Researcher: How can a helix grip a surface where nonpolar side chains and glycines lie among charged groups? That is the problem posed by this site on the YlxP-like protein from Atopostipes.

Target sequence: MELIGIEVYIRFHYIESLKDKRRIVKSILDKTRHKYQISTAEVDYQDSLKEASLGFGMVTNNRQHAETILQKVINFIDTQSEVEIFKIEWVEA

Starting minibinder: SALDRILGEFERRVEKLIAKGELRAMDLIFLAAAANHEFQKLLARSSPEEREEYERRFEETIDRVVKRFGAARAEQRRRREEEGEGDD

Predicted starting complex, target first:
């Protein structure tokens, strides 16, 4: 059993309130958690209108399958027009 | 209950990180992933009627504990800045 995850750093386009930012972040985190049964959270920059850091983690006994799931998470975020990914870190425990 | 044990263990481990001052974001995520792994096993053996309440409780606890961890990080940052300015 291994713990594997990613930290995904995003920028927001045309956001004027933290309320709008939080709505977008919650949507991304809730959808990915529900679809892939993974842990998700906003892990940094909570008070920034410009950026957020999102964490995604899972327990696995098949590392390549877990990497496929986390790549699908990256791809999902990349399709969201409100945000732009600018950094991705793969992390292991 | 099984849910109470899962949630309690997650919170206990996060409080241990806070007490040690080891406030790395991905350590929190990995603890949450371990809790979610046990939670998914519980959901798989739960009735449809139970699942909605269990998911609500799980999400509420995760959100509360994540907020608690973030507050601890902010406090640690303030203390380190104060020590650097005030002591030297």
């Amino acid at each position: 059993m291994e713990l594997i995850g990613i930290e995904v750093y995003i920028r927001f386009h045309y956001i004027e309130s933290l309320k709008d930012k939080r709505r977008i972040v919650k949507s991304i985190l809730d959808k990915t958690r529900h679809k892939y049964q993974i842990s998700t959270a906003e892990v940094d920059y909570q008070d920034s209108l410009k950026e957020a850091s999102l964490g995604f983690g899972m327990v696995t006994n098949n590392r390549q399958h877990a990497e496929t799931i986390l790549q699908k998470v990256i791809n999902f975020i990349d399709t969201q027009s409100e945000v732009e990914i600018f950094k991705i870190e793969w992390v292991e425990a | 209950s099984a849910l109470d044990r899962i949630l309690g263990e997650f919170e206990r481990r996060v409080e241990k990180l806070i007490a040690k001052g080891e406030l790395r974001a991905m350590d929190l995520i990995f603890l949450a992933a371990a809790a979610n792994h046990e939670f998914q096993k519980l959901l798989a053996r739960s009735s449809p009627e139970e699942r909605e309440e269990y998911e609500r409780r799980f999400e509420e606890t995760i959100d509360r504990v994540v907020k608690r961890f973030g507050a601890a990080r902010a406090e640690q940052r303030r203390r380190r800045e104060e020590e650097g300015e005030g002591d030297d």

Modeller: The binder lays its second helix across the target's strands, with its third helix alongside. All structures and binding outcomes here are computed, not measured.

Researcher: What happens with binder Glu59 to Gly and Arg73 to Gln?

Modeller: Predicted binding is weaker. These third-helix residues lose their salt bridges, Glu59 to target Lys26 and Arg33, and Arg73 to target Asp44. Losing that charge pairing probably hurts, so the start remains the parent sequence.

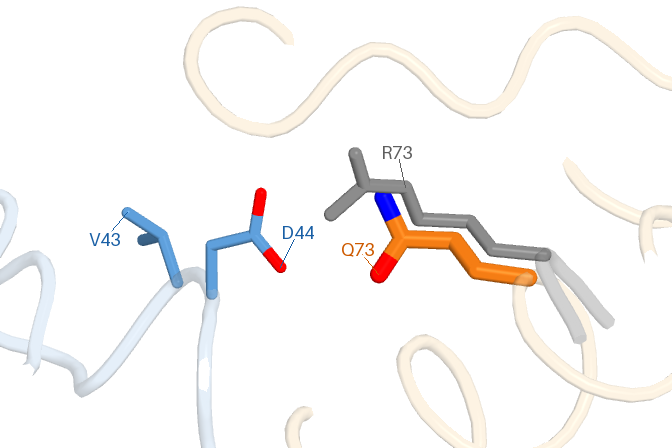
Arg73 to Gln near target Val43 and Asp44, with the old side chain gray, the new orange and the target blue. The close-ups each come from a single predicted structure, whose polar contacts are dashed; the text counts only contacts that most of the models share.

Researcher: And Ala32 to Val with Gln40 to Met, in the second helix?

Modeller: This variant comes out behind in the prediction, with no reliable placement. In the parent, Ala32 grazes target Ser39 and Gln40 rests on target Gln37. Greasier side chains may suit these polar neighbours poorly.

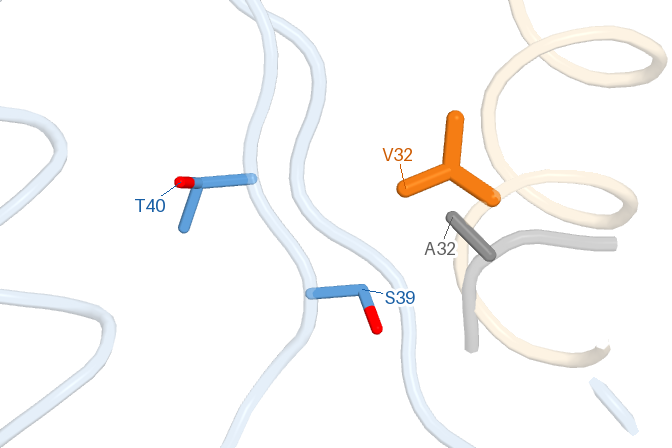
Ala32 to Val near target Ser39 and Thr40.

Researcher: What about Asn36 to Gln and Gly70 to Gln?

Modeller: Predicted binding is stronger, and both edits carry forward. Position 36 trades a hydrogen bond to the backbone of target Gln37 for packing against that residue. Gln70 reaches the backbone of target Glu42, adding a hydrogen bond where glycine had no lasting contact.

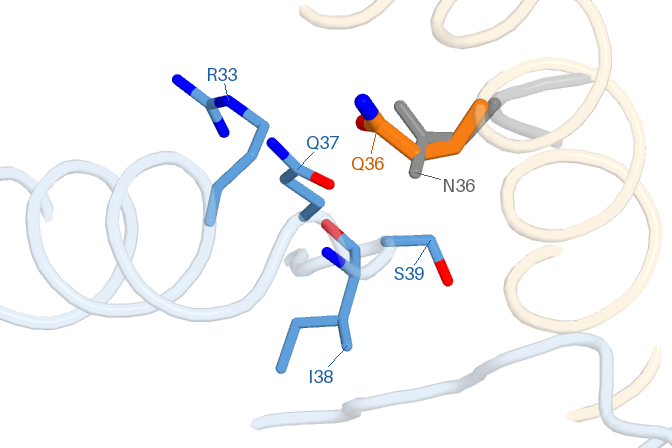
Asn36 to Gln beside target Arg33, Gln37, Ile38 and Ser39.

Researcher: Phe30 to His with Ala34 to Met?

Modeller: It falls far behind in the prediction. Phe30 covers target Leu3, Ile4, Gly5 and Val91 through Ala93, whereas the smaller, polar histidine keeps only Leu3 and Ala93. Met34 reaches target Leu3 and binder Glu55 pairs with target Arg33, apparently without compensating.

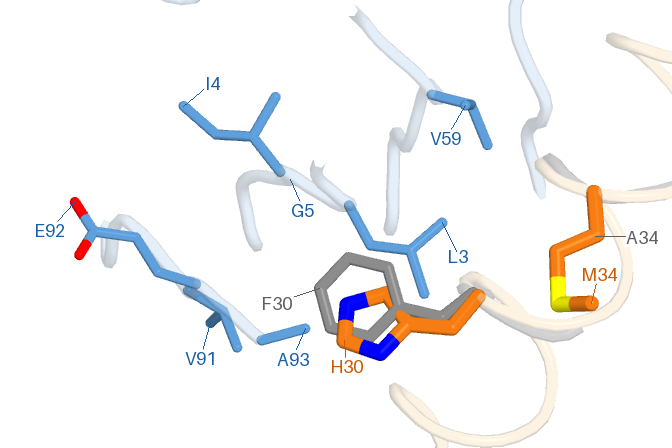
Phe30 to His and Ala34 to Met near target Leu3, Val59 and Val91.

Researcher: How does Ile29 to Thr with Phe30 to Tyr fare?

Modeller: Predicted binding is much weaker, and the binder's placement is uncertain. Parent Ile29 lies against target Thr40, Ala41, Val43, Gly55 and Phe56. Each edit brings a hydroxyl to a largely nonpolar contact, where shedding water could be costly.

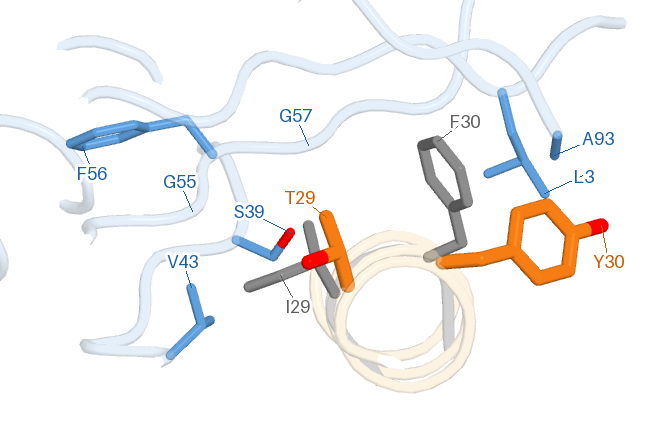
Ile29 to Thr and Phe30 to Tyr, overlaid on the parent's pose near target Leu3, Val43 and Phe56.

Researcher: And Ile29 to Val with Phe30 to Ser?

Modeller: That is also far behind in the prediction, without a dependable pose. Valine trims the side chain facing target Val43, while serine removes the entire ring facing target Leu3, plausibly the greater loss.

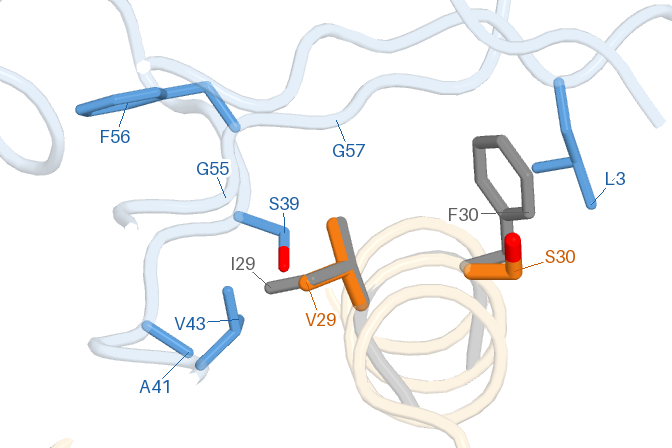
Ile29 to Val and Phe30 to Ser near target Leu3, Val43 and Phe56.

Researcher: What do Ala34 to Val and His37 to Gln do?

Modeller: They make predicted binding much stronger and join the parent sequence. Val34 brushes target Leu3 as well as Val59, and binder Gln37 rests on Val59 just as histidine does. Such small contact changes don't explain the size of the gain.

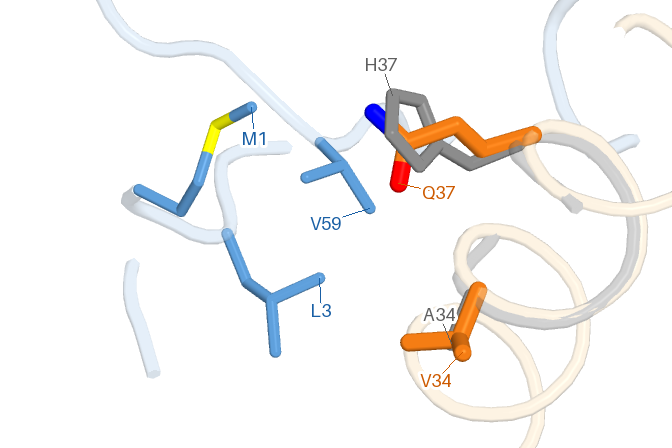
Ala34 to Val and His37 to Gln near target Met1, Leu3 and Val59.

Researcher: Gln70 to Lys with Asp87 to Glu?

Modeller: The prediction puts it far behind and settles on no convincing arrangement. Parent Gln70 lies against target Val43, while Asp87 has no persistent contact. That points tentatively to lysine being a poor fit, despite acidic target residues nearby.

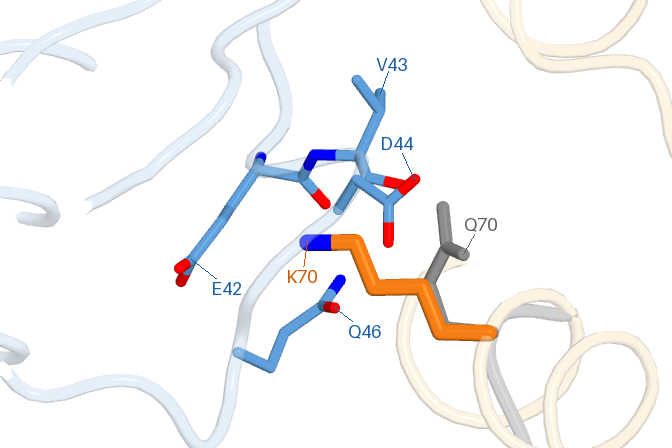
Gln70 to Lys, overlaid on the parent's pose near target Glu42, Val43 and Asp44.

Researcher: What about Ile29 to Val with binder Gln37 to Leu?

Modeller: Predicted binding is essentially unchanged, so the parent stays. Val29 loses target Ala41 and Val43 but keeps Gly55, Phe56 and the backbone hydrogen bond to Ser39. Leu37 still meets target Val59. Valine seems tolerable here, which casts suspicion on Ser30 in the earlier pairing.

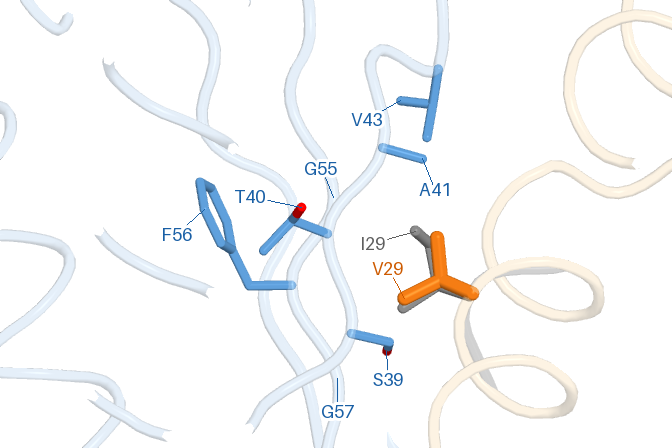
Ile29 to Val near target Ser39, Ala41, Val43, Gly55 and Phe56.

Researcher: Met26 to Leu and Ile29 to Met?

Modeller: Predicted binding is far weaker, with no trustworthy pose. In the parent, Met26 covers target Gly5 and Val91, and Ile29 covers Gly55 and Phe56. Both replacements are nonpolar, so shape may matter where side chains lie this close to the target's backbone.

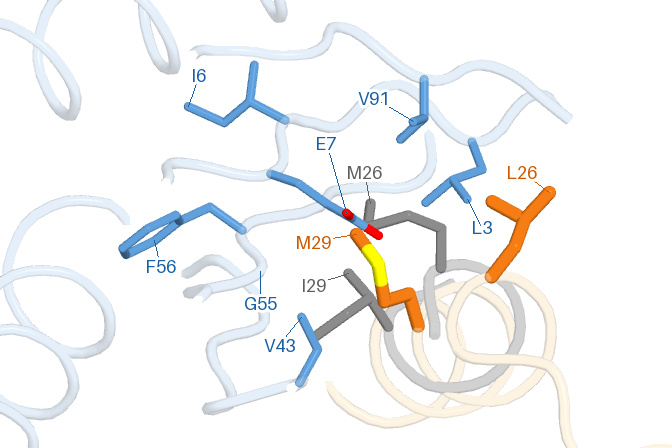
Met26 to Leu and Ile29 to Met near target Gly55, Phe56 and Val91.

Researcher: And Phe30 to Leu with binder Gln37 to Met?

Modeller: This one comes out behind in the prediction. Leu30 keeps target Leu3 and Ile4 but loses Val91 through Ala93, suggesting it lacks the ring's reach. Met37 adds target Met1, while binder Gln70 slips off target Val43.

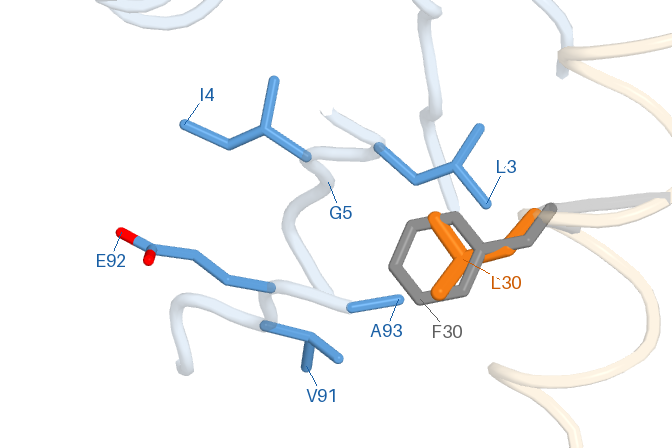
Phe30 to Leu near target Leu3, Ile4 and Val91 through Ala93.

Researcher: How about binder Gln37 to Lys with Glu55 to Gln?

Modeller: Predicted binding is much weaker. Lys37 still touches target Val59, but neutral Gln55 loses the salt bridge to target Arg33 and the hydrogen bond to target His34. Binder Ala33, Glu59 and Gln70 also lose packing, though Met26 gains target Glu7. Either charge change could be responsible.

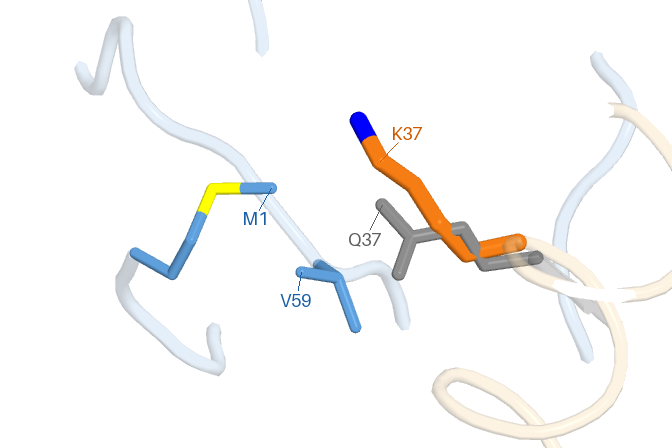
Binder Gln37 to Lys near target Met1 and Val59.

Researcher: Phe30 to Asp with Gln36 to Asn?

Modeller: It trails far behind in the prediction, with no clear placement. Aspartate would put a charge against the nonpolar patch around target Leu3, probably a heavy cost. Asparagine also shortens the side chain that meets target Gln37 and Ile38.

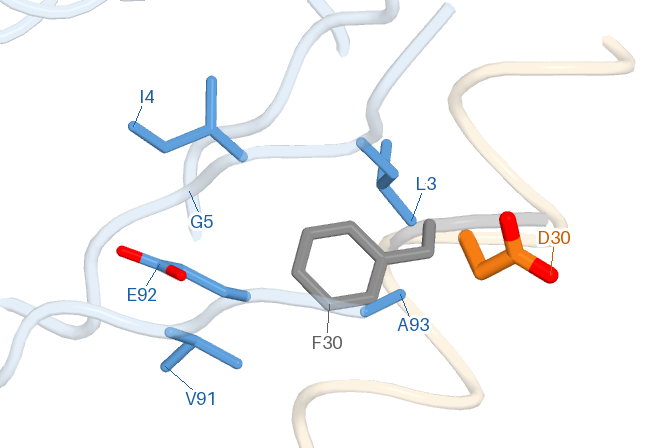
Phe30 to Asp near target Leu3, Val91 and Ala93.

Researcher: What if Gln36 to Asn and Gln70 to Gly restore the starting residues?

Modeller: Predicted binding becomes much weaker. Asn36 regains its hydrogen bond to the backbone of target Gln37 but gives up packing there and on Ile38, and Gly70 leaves target Val43. Binder Glu59 also loses target Arg33, and binder Ala33 loses target Gly57. The glutamines may jointly help seat both helices.

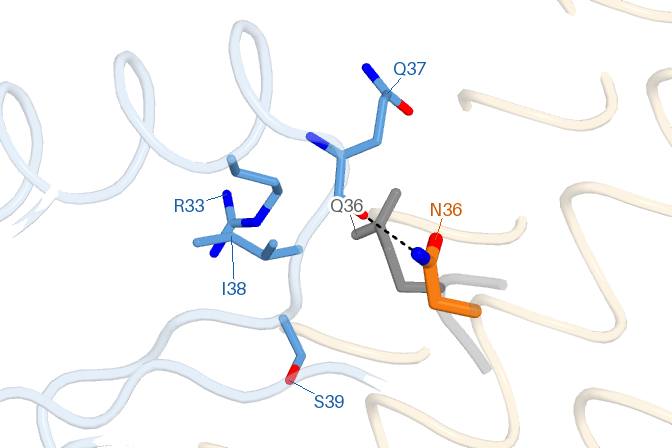
Gln36 to Asn beside target Arg33, Gln37, Ile38 and Ser39.

Researcher: And Phe30 to Gln with Glu55 to Gly?

Modeller: The variant lands far behind in the prediction, and its pose is doubtful. It removes both the ring on target Leu3 and Val91 and an acid paired with target Arg33, so either loss could matter.

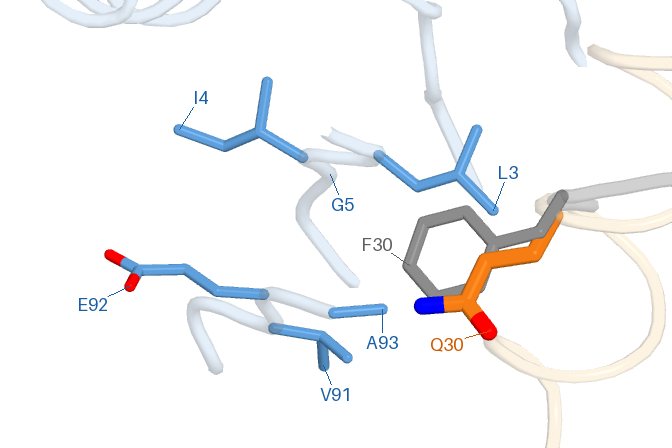
Phe30 to Gln near target Leu3, Val91 and Ala93.

Researcher: What about Ala25 to Lys, Val34 to Leu and binder Gln37 to Tyr?

Modeller: Predicted binding is stronger, making this the parent sequence. Lys25 keeps alanine's contact with target Val43 and adds salt bridges to target Glu7 and Asp44. Leu34 settles against target Leu3 and Val59, which valine only brushes, and Tyr37 spans target Met1 and Val59. Each looks useful, but their shares can't be separated.

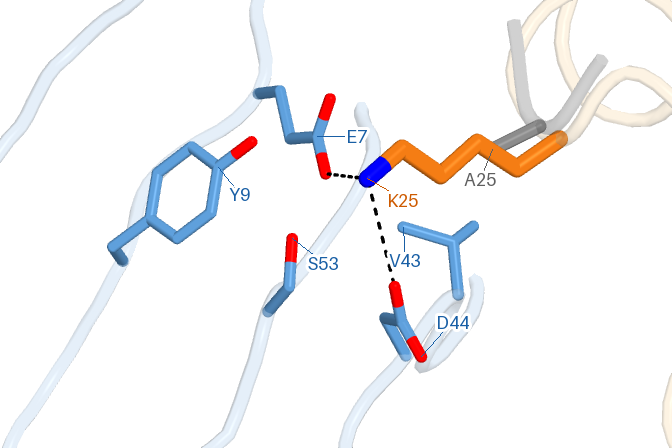
Ala25 to Lys near target Glu7, Val43 and Asp44.

Researcher: Ile29 to Ala, Leu34 to Asp and Arg77 to Gln?

Modeller: The prediction leaves it far behind, with no reliable pose. Alanine strips away bulk over target Gly55 and Phe56, aspartate brings charge to target Leu3 and Val59, and glutamine cannot keep Arg77's salt bridge to target Asp44. Any of these could contribute.

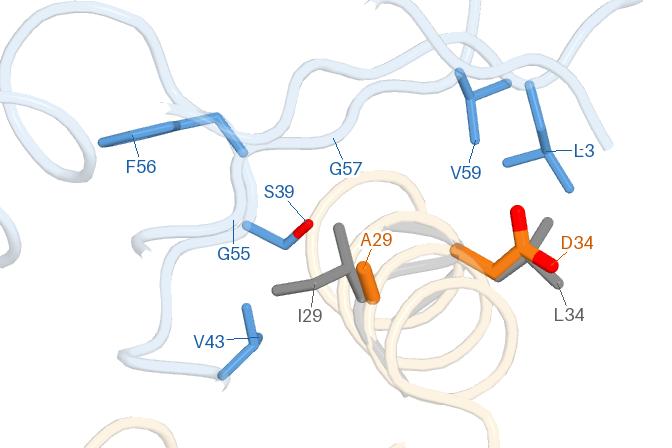
Ile29 to Ala and Leu34 to Asp, overlaid on the parent's pose near target Leu3, Phe56 and Val59.

Researcher: And Phe30 to Val, Ala33 to Tyr and Gln36 to Leu?

Modeller: Predicted binding is far weaker, and the placement uncertain. Parent Ala33 sits against target Gly57 and Met58, with its backbone bonded to target Ser39, probably leaving little room for tyrosine. Valine also shrinks the cover over target Leu3, and leucine removes an amide beside target Gln37.

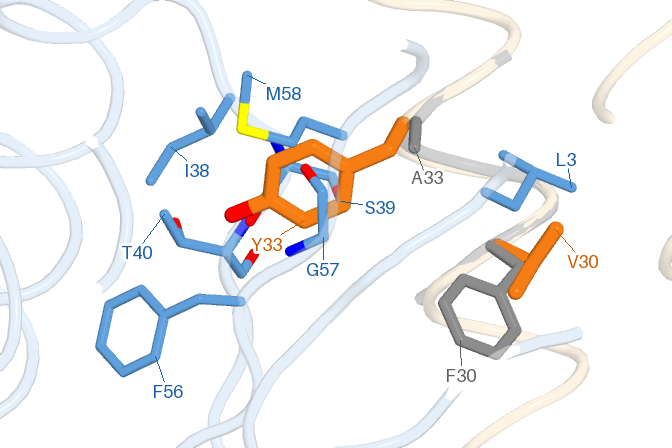
Phe30 to Val and Ala33 to Tyr, overlaid on the parent's pose near target Leu3, Ser39 and Gly57.

Researcher: Which design is best overall?

Modeller: The one carrying Lys25, Leu34, Gln36, Tyr37 and Gln70. Its predicted binding is much stronger than the start's, and its interface is modelled with confidence.

Final sequence: SALDRILGEFERRVEKLIAKGELRKMDLIFLAALAQYEFQKLLARSSPEEREEYERRFEETIDRVVKRFQAARAEQRRRREEEGEGDD

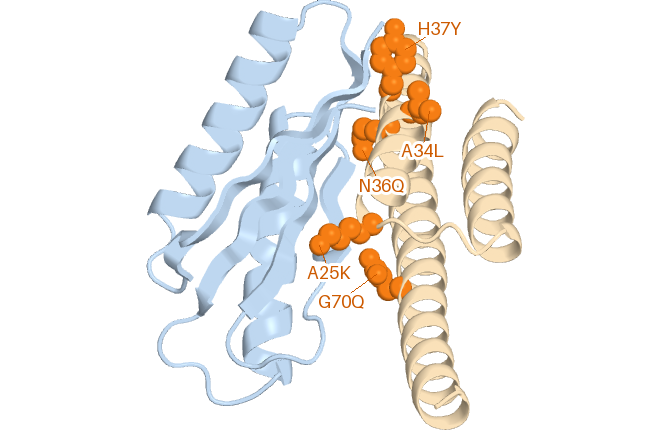
The final complex, with the target pale blue, the binder pale orange and side chains that differ from the start as orange spheres.

Researcher: So what does this target want from a binder?

Modeller: The predictions favor a closely fitted nonpolar face on the second helix: Met26 over target Gly5 and Val91, Ile29 or perhaps valine over Gly55 and Phe56, Phe30 between Leu3 and Ala93, and small Ala33 against Gly57. Binder Leu34 and Tyr37 extend that face to target Val59.

Around it, they favor glutamines at binder positions 36 and 70, acidic Glu55 and Glu59 toward target Arg33, and basic Lys25, Arg73 and Arg77 toward target Asp44. They argue against replacing Phe30, putting polar groups in the nonpolar centre, crowding position 33 or removing the paired charges. Since every variant combines edits, each preference for a single position remains an inference.